# Side-chain replacements in a minibinder against a response regulator receiver domain

Target sequence: MLVVEDDVTMAETIRDGLALQCFTVDLRHDGAAGLSAASGDAYDVIVLDIMLPRIDGREVCRQLRERNVRTPILMLSATSPEDVTGDVLALGADDFLGKPFSFPVLVARLRALSQE

Starting minibinder, 93 residues: PSLFDKIENYMQKLYKIVKKRESKEKLEKMAEKMKKDLKDKLKDRLIERLIDFARKYYKKVQGADEEEHKYILRKMKANPVSLINIILYKNEN

Computed backbone of the complex, before any changes:
């Protein structure tokens, strides 16, 4: 699993929590690094924060799909789910989860996506 | 108030210190109050992770121009509740 989140404390906390759920998690802290890592087809699921410096998560998602990377993508969003759901799914994301989120919901969404 | 509410209240206080670019001494005094109040309710390493979250943002705003300051604050404000939720999950497991 790849997690792309520029808030290092948030990223490490997500990783440590997911490790308790038996996920192996790689971290990247900006959109360019996330795009590069995700393009290698090495992951079964990607967690992608929308708020990233320089290249935001929507642009990362768009470029991955443009490159025909089919890895499932869960977008993390700080905006209203109603405002974002259509936009991110149109870009080719497979699911989204608004902040704030509960950790059990995050785990359930990631398990569903990674089983494909 | 719940443990979640106590933690969220401290994170809001730390956010205000970061937003106003108050002194580092004021940040660390609030952090010490937080440690004392949450002692025996939350594992020490989890308390320190929450404080470190605020310290990292405090450092980021010190050199930030007006536009960077706004972006940094939006990012900081987006994460506290989700962070608390994961911290509480880890504290129980």
């Amino acid at each position: 699993m790849l997690v792309v989140e520029d808030d290092v404390t948030m990223a490490e906390t997500i990783r440590d929590g997911l490790a308790l759920q038996c996920f192996t998690v790689d971290l990247r802290h900006d959109g360019a690094a996330g795009l590069s890592a995700a393009s290698g087809d090495a992951y079964d699921v990607i967690v992608l924060d929308i708020m990233l410096p320089r290249i935001d998560g929507r642009e990362v998602c768009r470029q991955l799909r443009e490159r025909n990377v089919r890895t499932p993508i869960l977008m993390l969003s700080a905006t209203s789910p109603e405002d974002v759901t259509g936009d991110v799914l149109a870009l080719g994301a497979d699911d989204f989860l608004g902040k704030p989120f509960s950790f059990p919901v995050l785990v359930a969404r990631l398990r569903a996506l990674s089983q494909e | 108030p719940s443990l979640f509410d106590k933690i969220e209240n401290y994170m809001q206080k730390l956010y205000k210190i970061v937003k106003k670019r108050e002194s580092k001494e004021k940040l660390e005094k609030m952090a010490e109050k937080m440690k004392k109040d949450l002692k025996d309710k939350l594992k020490d390493r989890l308390i320190e992770r929450l404080i470190d979250f605020a310290r990292k943002y405090y450092k980021k705003v010190q050199g930030a121009d007006e536009e960077e300051h706004k972006y940094i604050l939006r990012k900081m404000k987006a994460n506290p509740v989700s962070l608390i939720n994961i911290i509480l999950y880890k504290n129980e497991n």

The target is a putative response regulator receiver domain protein from Actinoplanes missouriensis. Its site comprises an acidic cluster (Glu5, Asp6, Asp7, Asp49) beside the Met51–Pro53 loop, a helix face running from Val8 to Gln21, and the segment from Lys99 to Pro104. The binder meets it with helices 3 and 4.

All structures and effects described here are predictions from a structural model and have not been verified by experiment. Each design modifies the incumbent, the best sequence up to that point, and replacements always refer to binder residues.

## Design 1

For Y71V + N79H + Y89A, predicted binding worsens sharply. In the starting binder, three helix 4 residues span the site: Tyr71 rests on target Met51, Asn79 hydrogen-bonds to target Asp7 and Lys99, and Tyr89 engages target Gln21 and Phe103. The variant yields no reliable complex, and the loss cannot be assigned to one replacement.

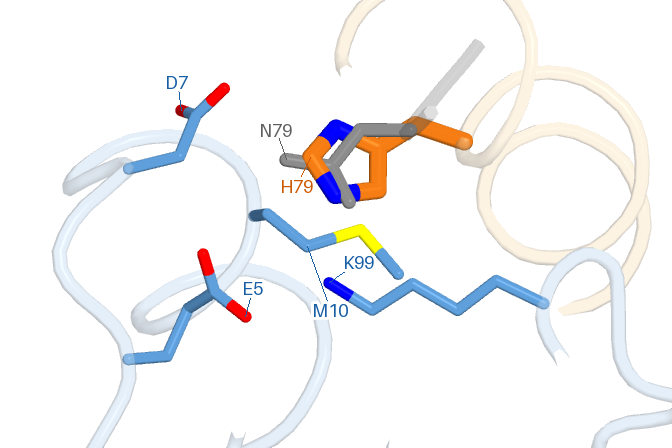
N79H near target Glu5, Asp7, Met10 and Lys99, with the old side chain gray, the new one orange and target residues blue. Throughout, dashed lines are the polar contacts of just the one model drawn; the text goes by what most predictions agree on, which may be fewer bonds.

## Design 2

The interface formed by Y89N is likely much poorer than the incumbent's. Tyr89 hydrogen-bonds to target Gln21 and lays its ring against target Phe103, whereas the asparagine variant cannot be placed with confidence. A short amide probably lacks the reach and nonpolar surface needed here.

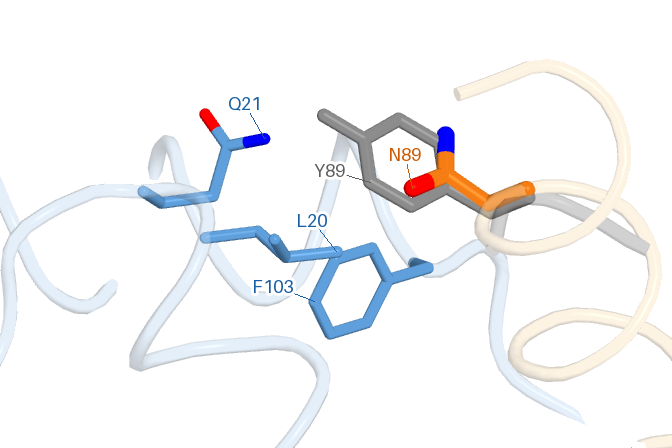
Y89N with target Leu20, Gln21 and Phe103.

## Design 3

The R49Q + Y71L + K75E + Y89H variant should bind far less tightly than the incumbent. No dependable complex emerges. Binder Arg49 normally pairs with target Asp16, and Lys75 forms salt bridges with target Glu5, Asp6 and Asp49. Glutamate facing three carboxylates is a plausible source of repulsion, although two aromatic contacts are altered as well.

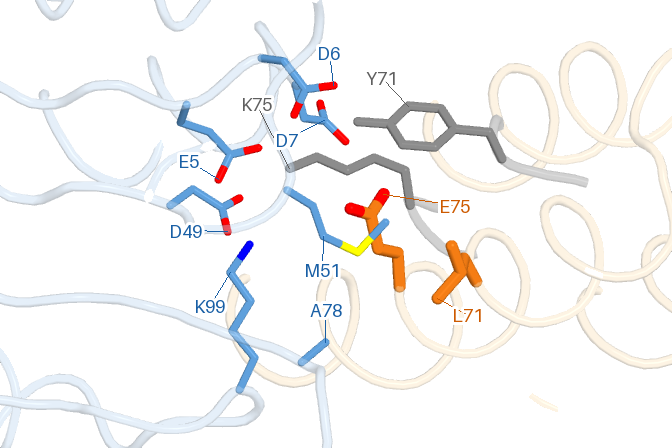
K75E and Y71L near target Glu5, Asp6, Asp7, Asp49 and Met51.

## Design 4

F53Q brings a large predicted gain in complex formation and becomes the incumbent. On helix 3, Phe53 lies against target Asp7 and Thr9. Glutamine keeps both contacts and adds a hydrogen bond to Asp7, suggesting that this polar patch suits an amide better than a phenyl ring. Binder Tyr71 also gains hydrogen bonds to target Asp6 and the Met51 backbone, while Lys56 loses its bond to target Thr9.

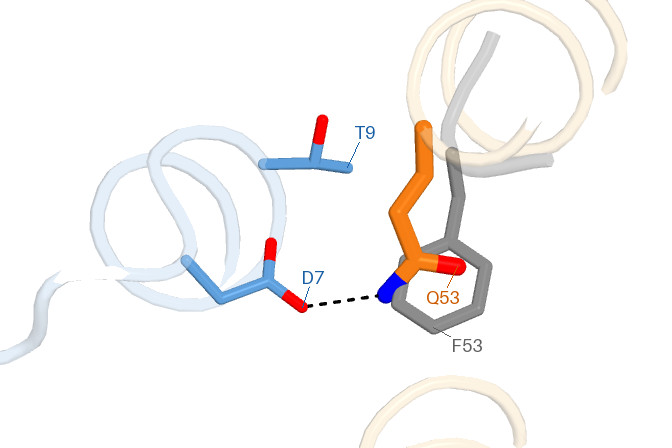
F53Q with target Asp7 and Thr9.

## Design 5

Next to the incumbent, R49N + K60H + S82N + I86L is predicted to bind much worse. The binding mode becomes uncertain. The replacements remove the charge facing target Asp16, alter a marginal contact with target Asp6, and reshape Ser82 and Ile86, which both adjoin target Phe101. Their separate effects are unresolved.

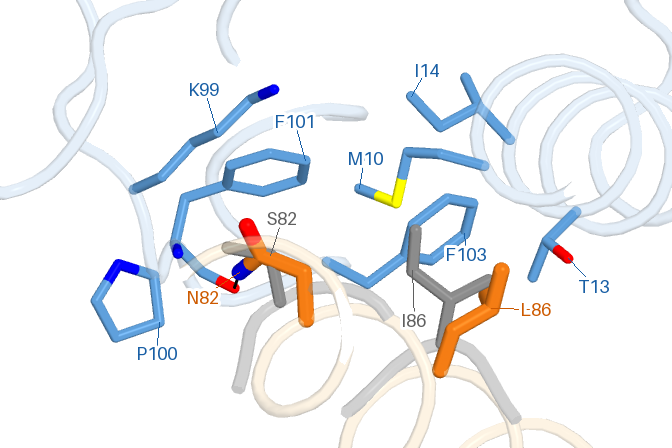
I86L and S82N near target Met10, Thr13, Ile14, Phe101 and Phe103.

## Design 6

With R74K, predicted binding holds about steady, and the incumbent is retained. Both side chains lie against target Met51 from helix 4. The contact probably uses their aliphatic stems, leaving the charged tip free to vary.

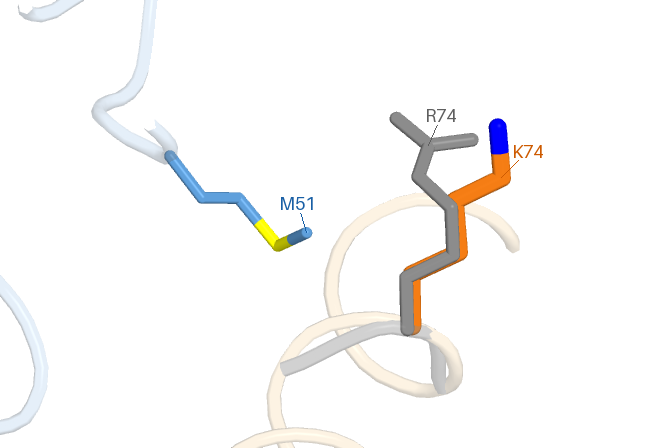
R74K with target Met51.

## Design 7

Y57F + H69Y + Y89W likely gives a better interface and becomes the incumbent. Trp89 gives up the hydrogen bond to target Gln21 but covers target Leu20, Gln21, Phe103 and Pro104. Phe57 loses tyrosine's hydrogen bond to target Asp7, and position 69 has no persistent target contact in either form. The broad indole ring is a plausible source of the gain, but it is not tested alone.

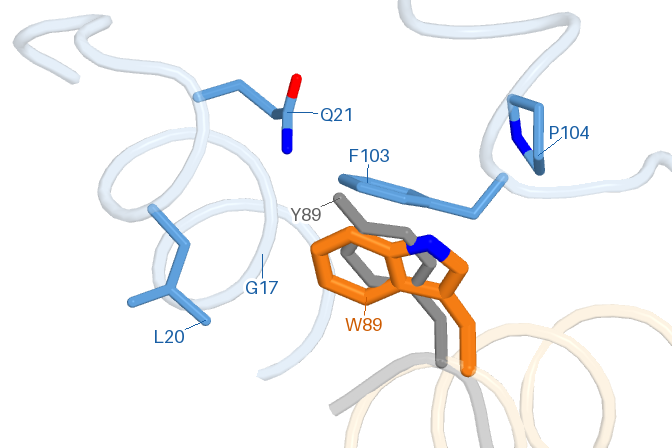
Y89W with target Gly17, Leu20, Gln21, Phe103 and Pro104.

## Design 8

The I86V variant should bind less tightly than the incumbent. Ile86, on helix 4, fits among target Thr13, Phe101 and Phe103. Valine, one carbon smaller, no longer reaches Phe101 and probably leaves this largely nonpolar pocket underfilled.

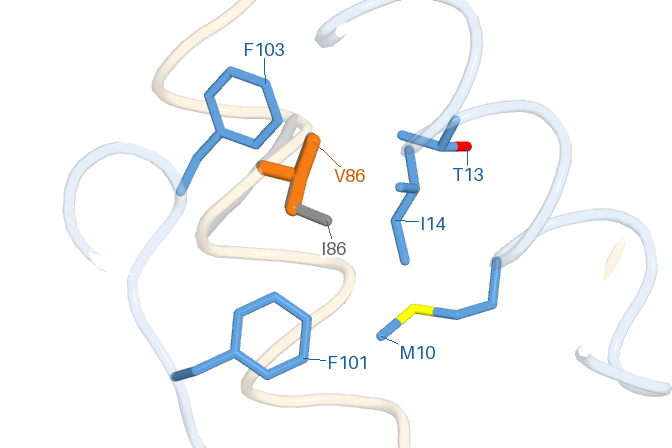
I86V with target Met10, Thr13, Ile14, Phe101 and Phe103.

## Design 9

K60I + S82D + N85D + I86V causes a large predicted loss. The model finds no trustworthy arrangement of the chains. Binder Ser82 and Asn85 both hydrogen-bond to the target's Phe101 backbone, and charged aspartates may substitute poorly because they cannot donate hydrogen bonds. I86V is already unfavorable alone.

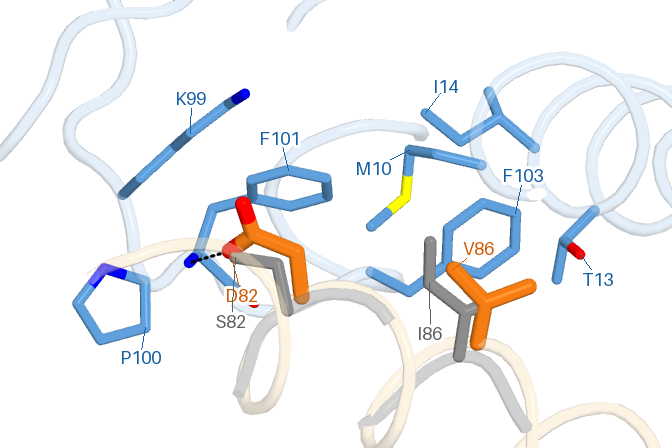
S82D and I86V near target Thr13, Lys99, Pro100, Phe101 and Phe103.

## Design 10

Compared with the incumbent, Y71V + S82A + L83V is expected to bind much worse. Tyr71 spans target Asp6, Met51, Leu52 and Pro53, whereas valine meets only Met51. Ala82 adds nonpolar contacts but forfeits the hydrogen bond to target Phe101, and Val83 falls short of target Thr9. These losses apparently outweigh a new salt bridge from binder Lys60 to target Asp6.

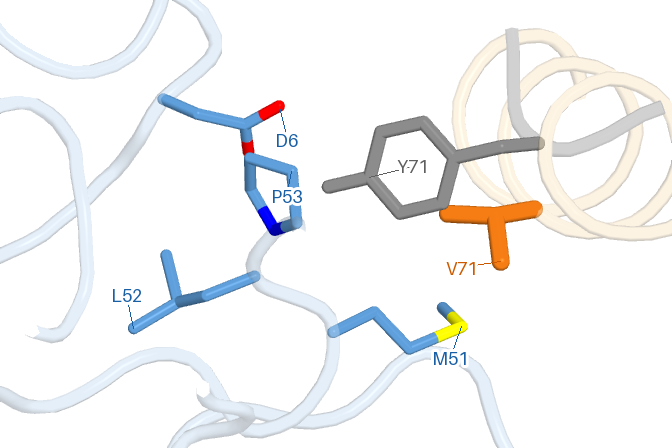
Y71V with target Asp6, Met51, Leu52 and Pro53.

## Design 11

Under R74K + L83F + W89Y, computed binding falls steeply. Tyr89 restores the hydrogen bond to target Gln21 but uncovers target Leu20 and Pro104, consistent with ring area mattering more than that bond. However, Lys74 also now only grazes target Met51, and Phe83 adds bulk against the target helix, so the cause may be shared.

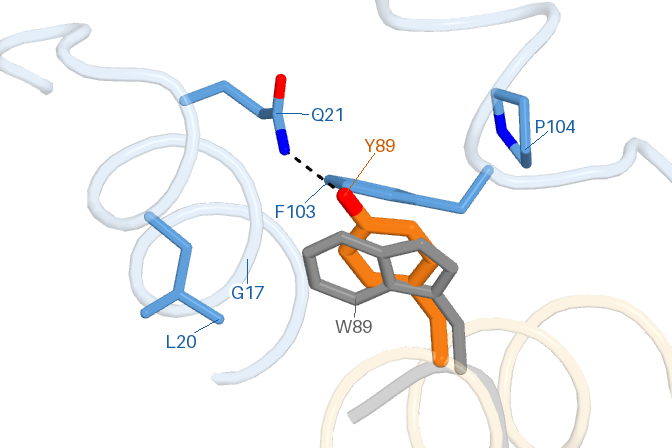
W89Y with target Leu20, Gln21, Phe103 and Pro104.

## Design 12

The interface of R49M + Y71M + K75A + W89Y is likely far inferior to the incumbent's. Its geometry cannot be established. The variant removes both cations that form salt bridges to the target, eliminates the ring over the target's Met51 loop and shrinks the ring beside target Phe103. Any of these could contribute.

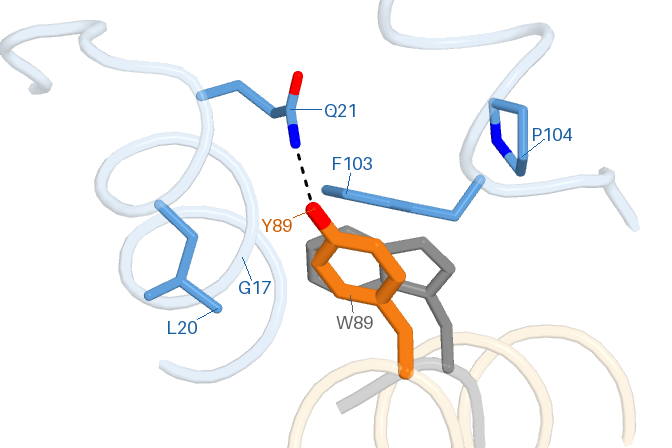
W89Y near target Gly17, Leu20, Gln21, Phe103 and Pro104.

## Design 13

The L83F variant should bind more weakly than the incumbent. Both leucine and phenylalanine meet target Thr9, Met10 and Thr13. Binder helix 3 gains hydrogen bonds to the two threonines, but binder Ile87 loses contact with Thr13. The rigid ring may disturb the fit between helices, although the contacts alone do not settle this.

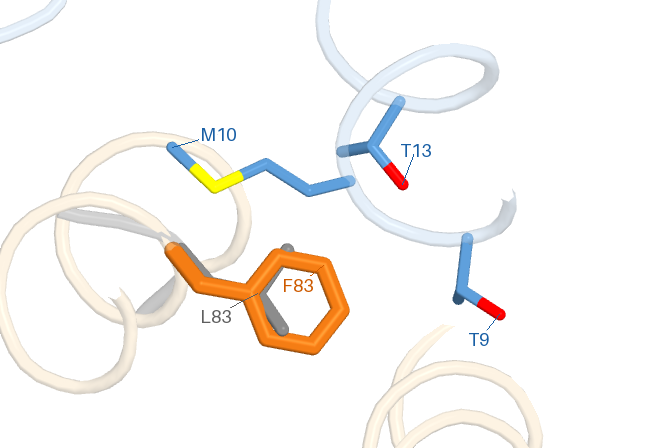
L83F with target Thr9, Met10 and Thr13.

## Design 14

F57H produces a large predicted loss. Either side chain only brushes target Asp7. Elsewhere, binder Trp89 loses target Pro104 and binder Asn79 gains target Met10, shifts too small to explain the result. Phenylalanine or tyrosine may support helix 3 within the binder in a way that histidine cannot.

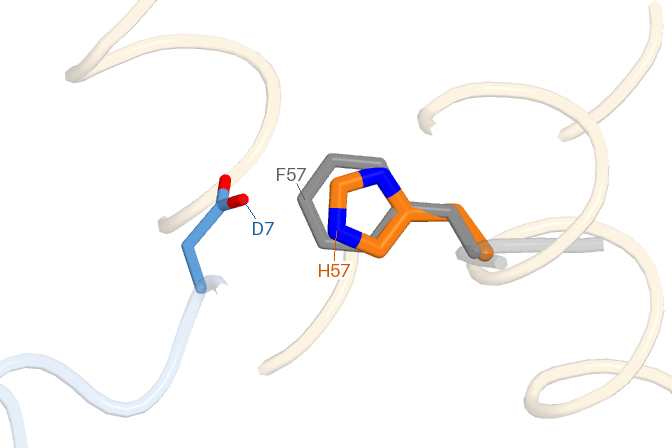
F57H with target Asp7.

## Design 15

Against the incumbent, F57L + K75N + A78R + S82E is modelled as binding much worse. No well-defined complex results. Asn75 cannot form salt bridges with the target's acidic cluster, Arg78 brings positive charge near target Lys99, and Glu82 replaces a small hydrogen-bonding group beside target Phe101. None of these liabilities is isolated.

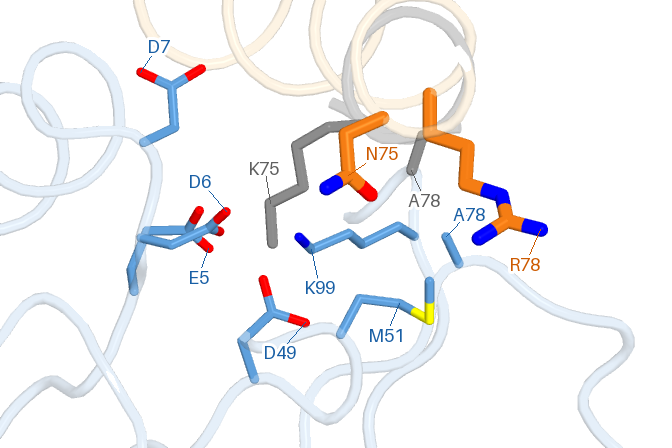
K75N and A78R near target Glu5, Asp6, Asp49, Met51 and Lys99.

## Design 16

For R49Q + K75L + A78I + I86L, predicted binding declines markedly. Leu86 keeps isoleucine's partners, and Ile78 makes fuller contact with target Met51, Ala78 and Lys99. Gln49, however, loses the salt bridge to target Asp16, and Leu75 retains target Met51 but none of its acidic partners. Added nonpolar contact apparently cannot replace these charge pairs.

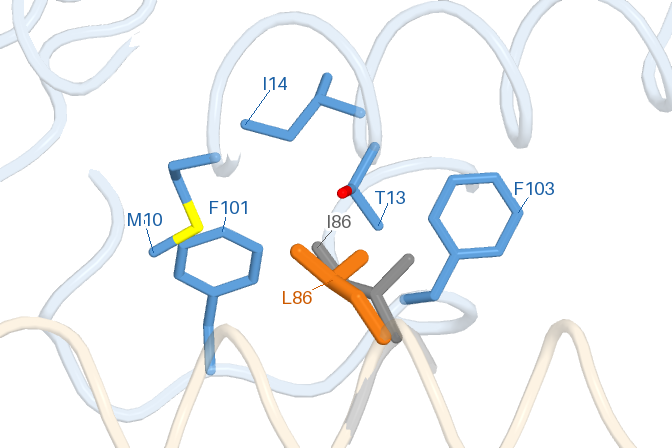
I86L with target Met10, Thr13, Ile14, Phe101 and Phe103.

## Design 17

K56M + K75F + L83M likely forms a much poorer interface than the incumbent. Position 56 remains peripheral, and Met83 keeps leucine's partners. Phe75 lies against target Asp6, Asp7 and Met51 without compensating any charge, while binder Tyr71 loses packing against Asp6 and Met51. The lost lysine at position 75 is the most plausible cause.

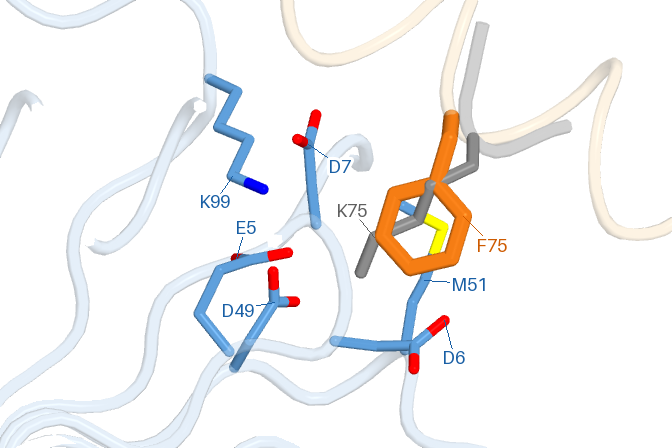
K75F with target Glu5, Asp6, Asp7, Asp49, Met51 and Lys99.

## Design 18

The R49K + Y71F + R74K + K90L variant should bind more tightly, and it becomes the incumbent. Lys49 preserves the salt bridge to target Asp16, and Lys74 still meets target Met51. Phe71 covers target Asp6, Met51, Leu52 and Pro53 without tyrosine's hydrogen bonds, suggesting that the ring is what matters. Leu90 settles against Asp16, which lysine only skimmed. No single replacement can be credited.

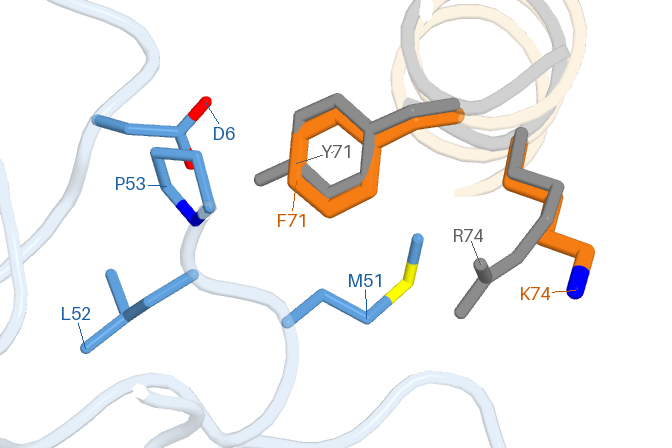
Y71F and R74K with target Asp6, Met51, Leu52 and Pro53.

## Design 19

Next to the incumbent, L90M is predicted to bind about equally well and is not adopted. Methionine, near the end of helix 4, keeps the contact with target Asp16 and adds target Gly17. This edge of the interface appears to accept either nonpolar side chain.

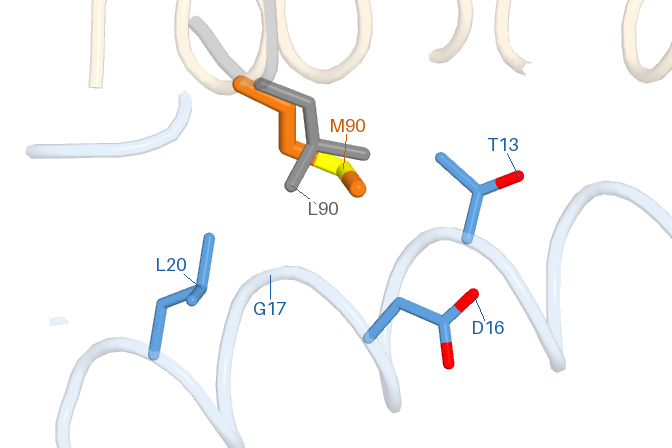
L90M with target Thr13, Asp16, Gly17 and Leu20.

## Final design

Design 18 is the best overall, carrying R49K + F53Q + Y57F + H69Y + Y71F + R74K + Y89W + K90L. Its interface is modelled with confidence, and its predicted binding is far better than that of the starting binder.

Final sequence: PSLFDKIENYMQKLYKIVKKRESKEKLEKMAEKMKKDLKDKLKDRLIEKLIDQARKFYKKVQGADEEEYKFILKKMKANPVSLINIILWLNEN

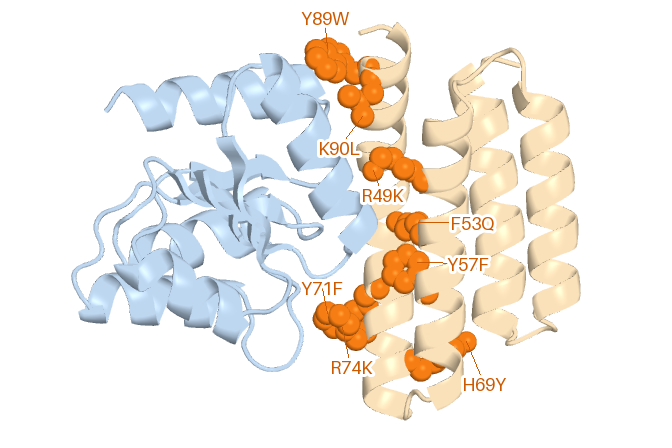
The whole final complex, with the target pale blue, the binder pale orange and side chains that differ from the start as orange spheres.

## What the target wants from a binder

The predictions favor a helix 4 with an aromatic ring at each end of the site: phenylalanine or tyrosine at position 71 over the target's Met51 loop, and tryptophan at 89 against target Leu20, Gln21 and Phe103. Between them, they favor Lys75 facing the target's acidic cluster, Leu83 against the target helix and Ile86 reaching target Phe101. Binder Asn79, Ser82 and Asn85 supply hydrogen bonds to target Asp7, Lys99 and the Phe101 backbone. Support for these three and for Lys75 comes only from combined replacements.

On helix 3, the predictions favor glutamine at 53 to bond with target Asp7, phenylalanine or tyrosine at 57, and probably a cation at 49 opposite target Asp16. Helix 4 is more permissive at position 74, which takes lysine or arginine, and at 90, which takes leucine or methionine.

The changes to avoid, on this computed evidence, are removing the charge at 75, shrinking the side chains at 71, 86 or 89, placing phenylalanine at 83, and introducing histidine at 57.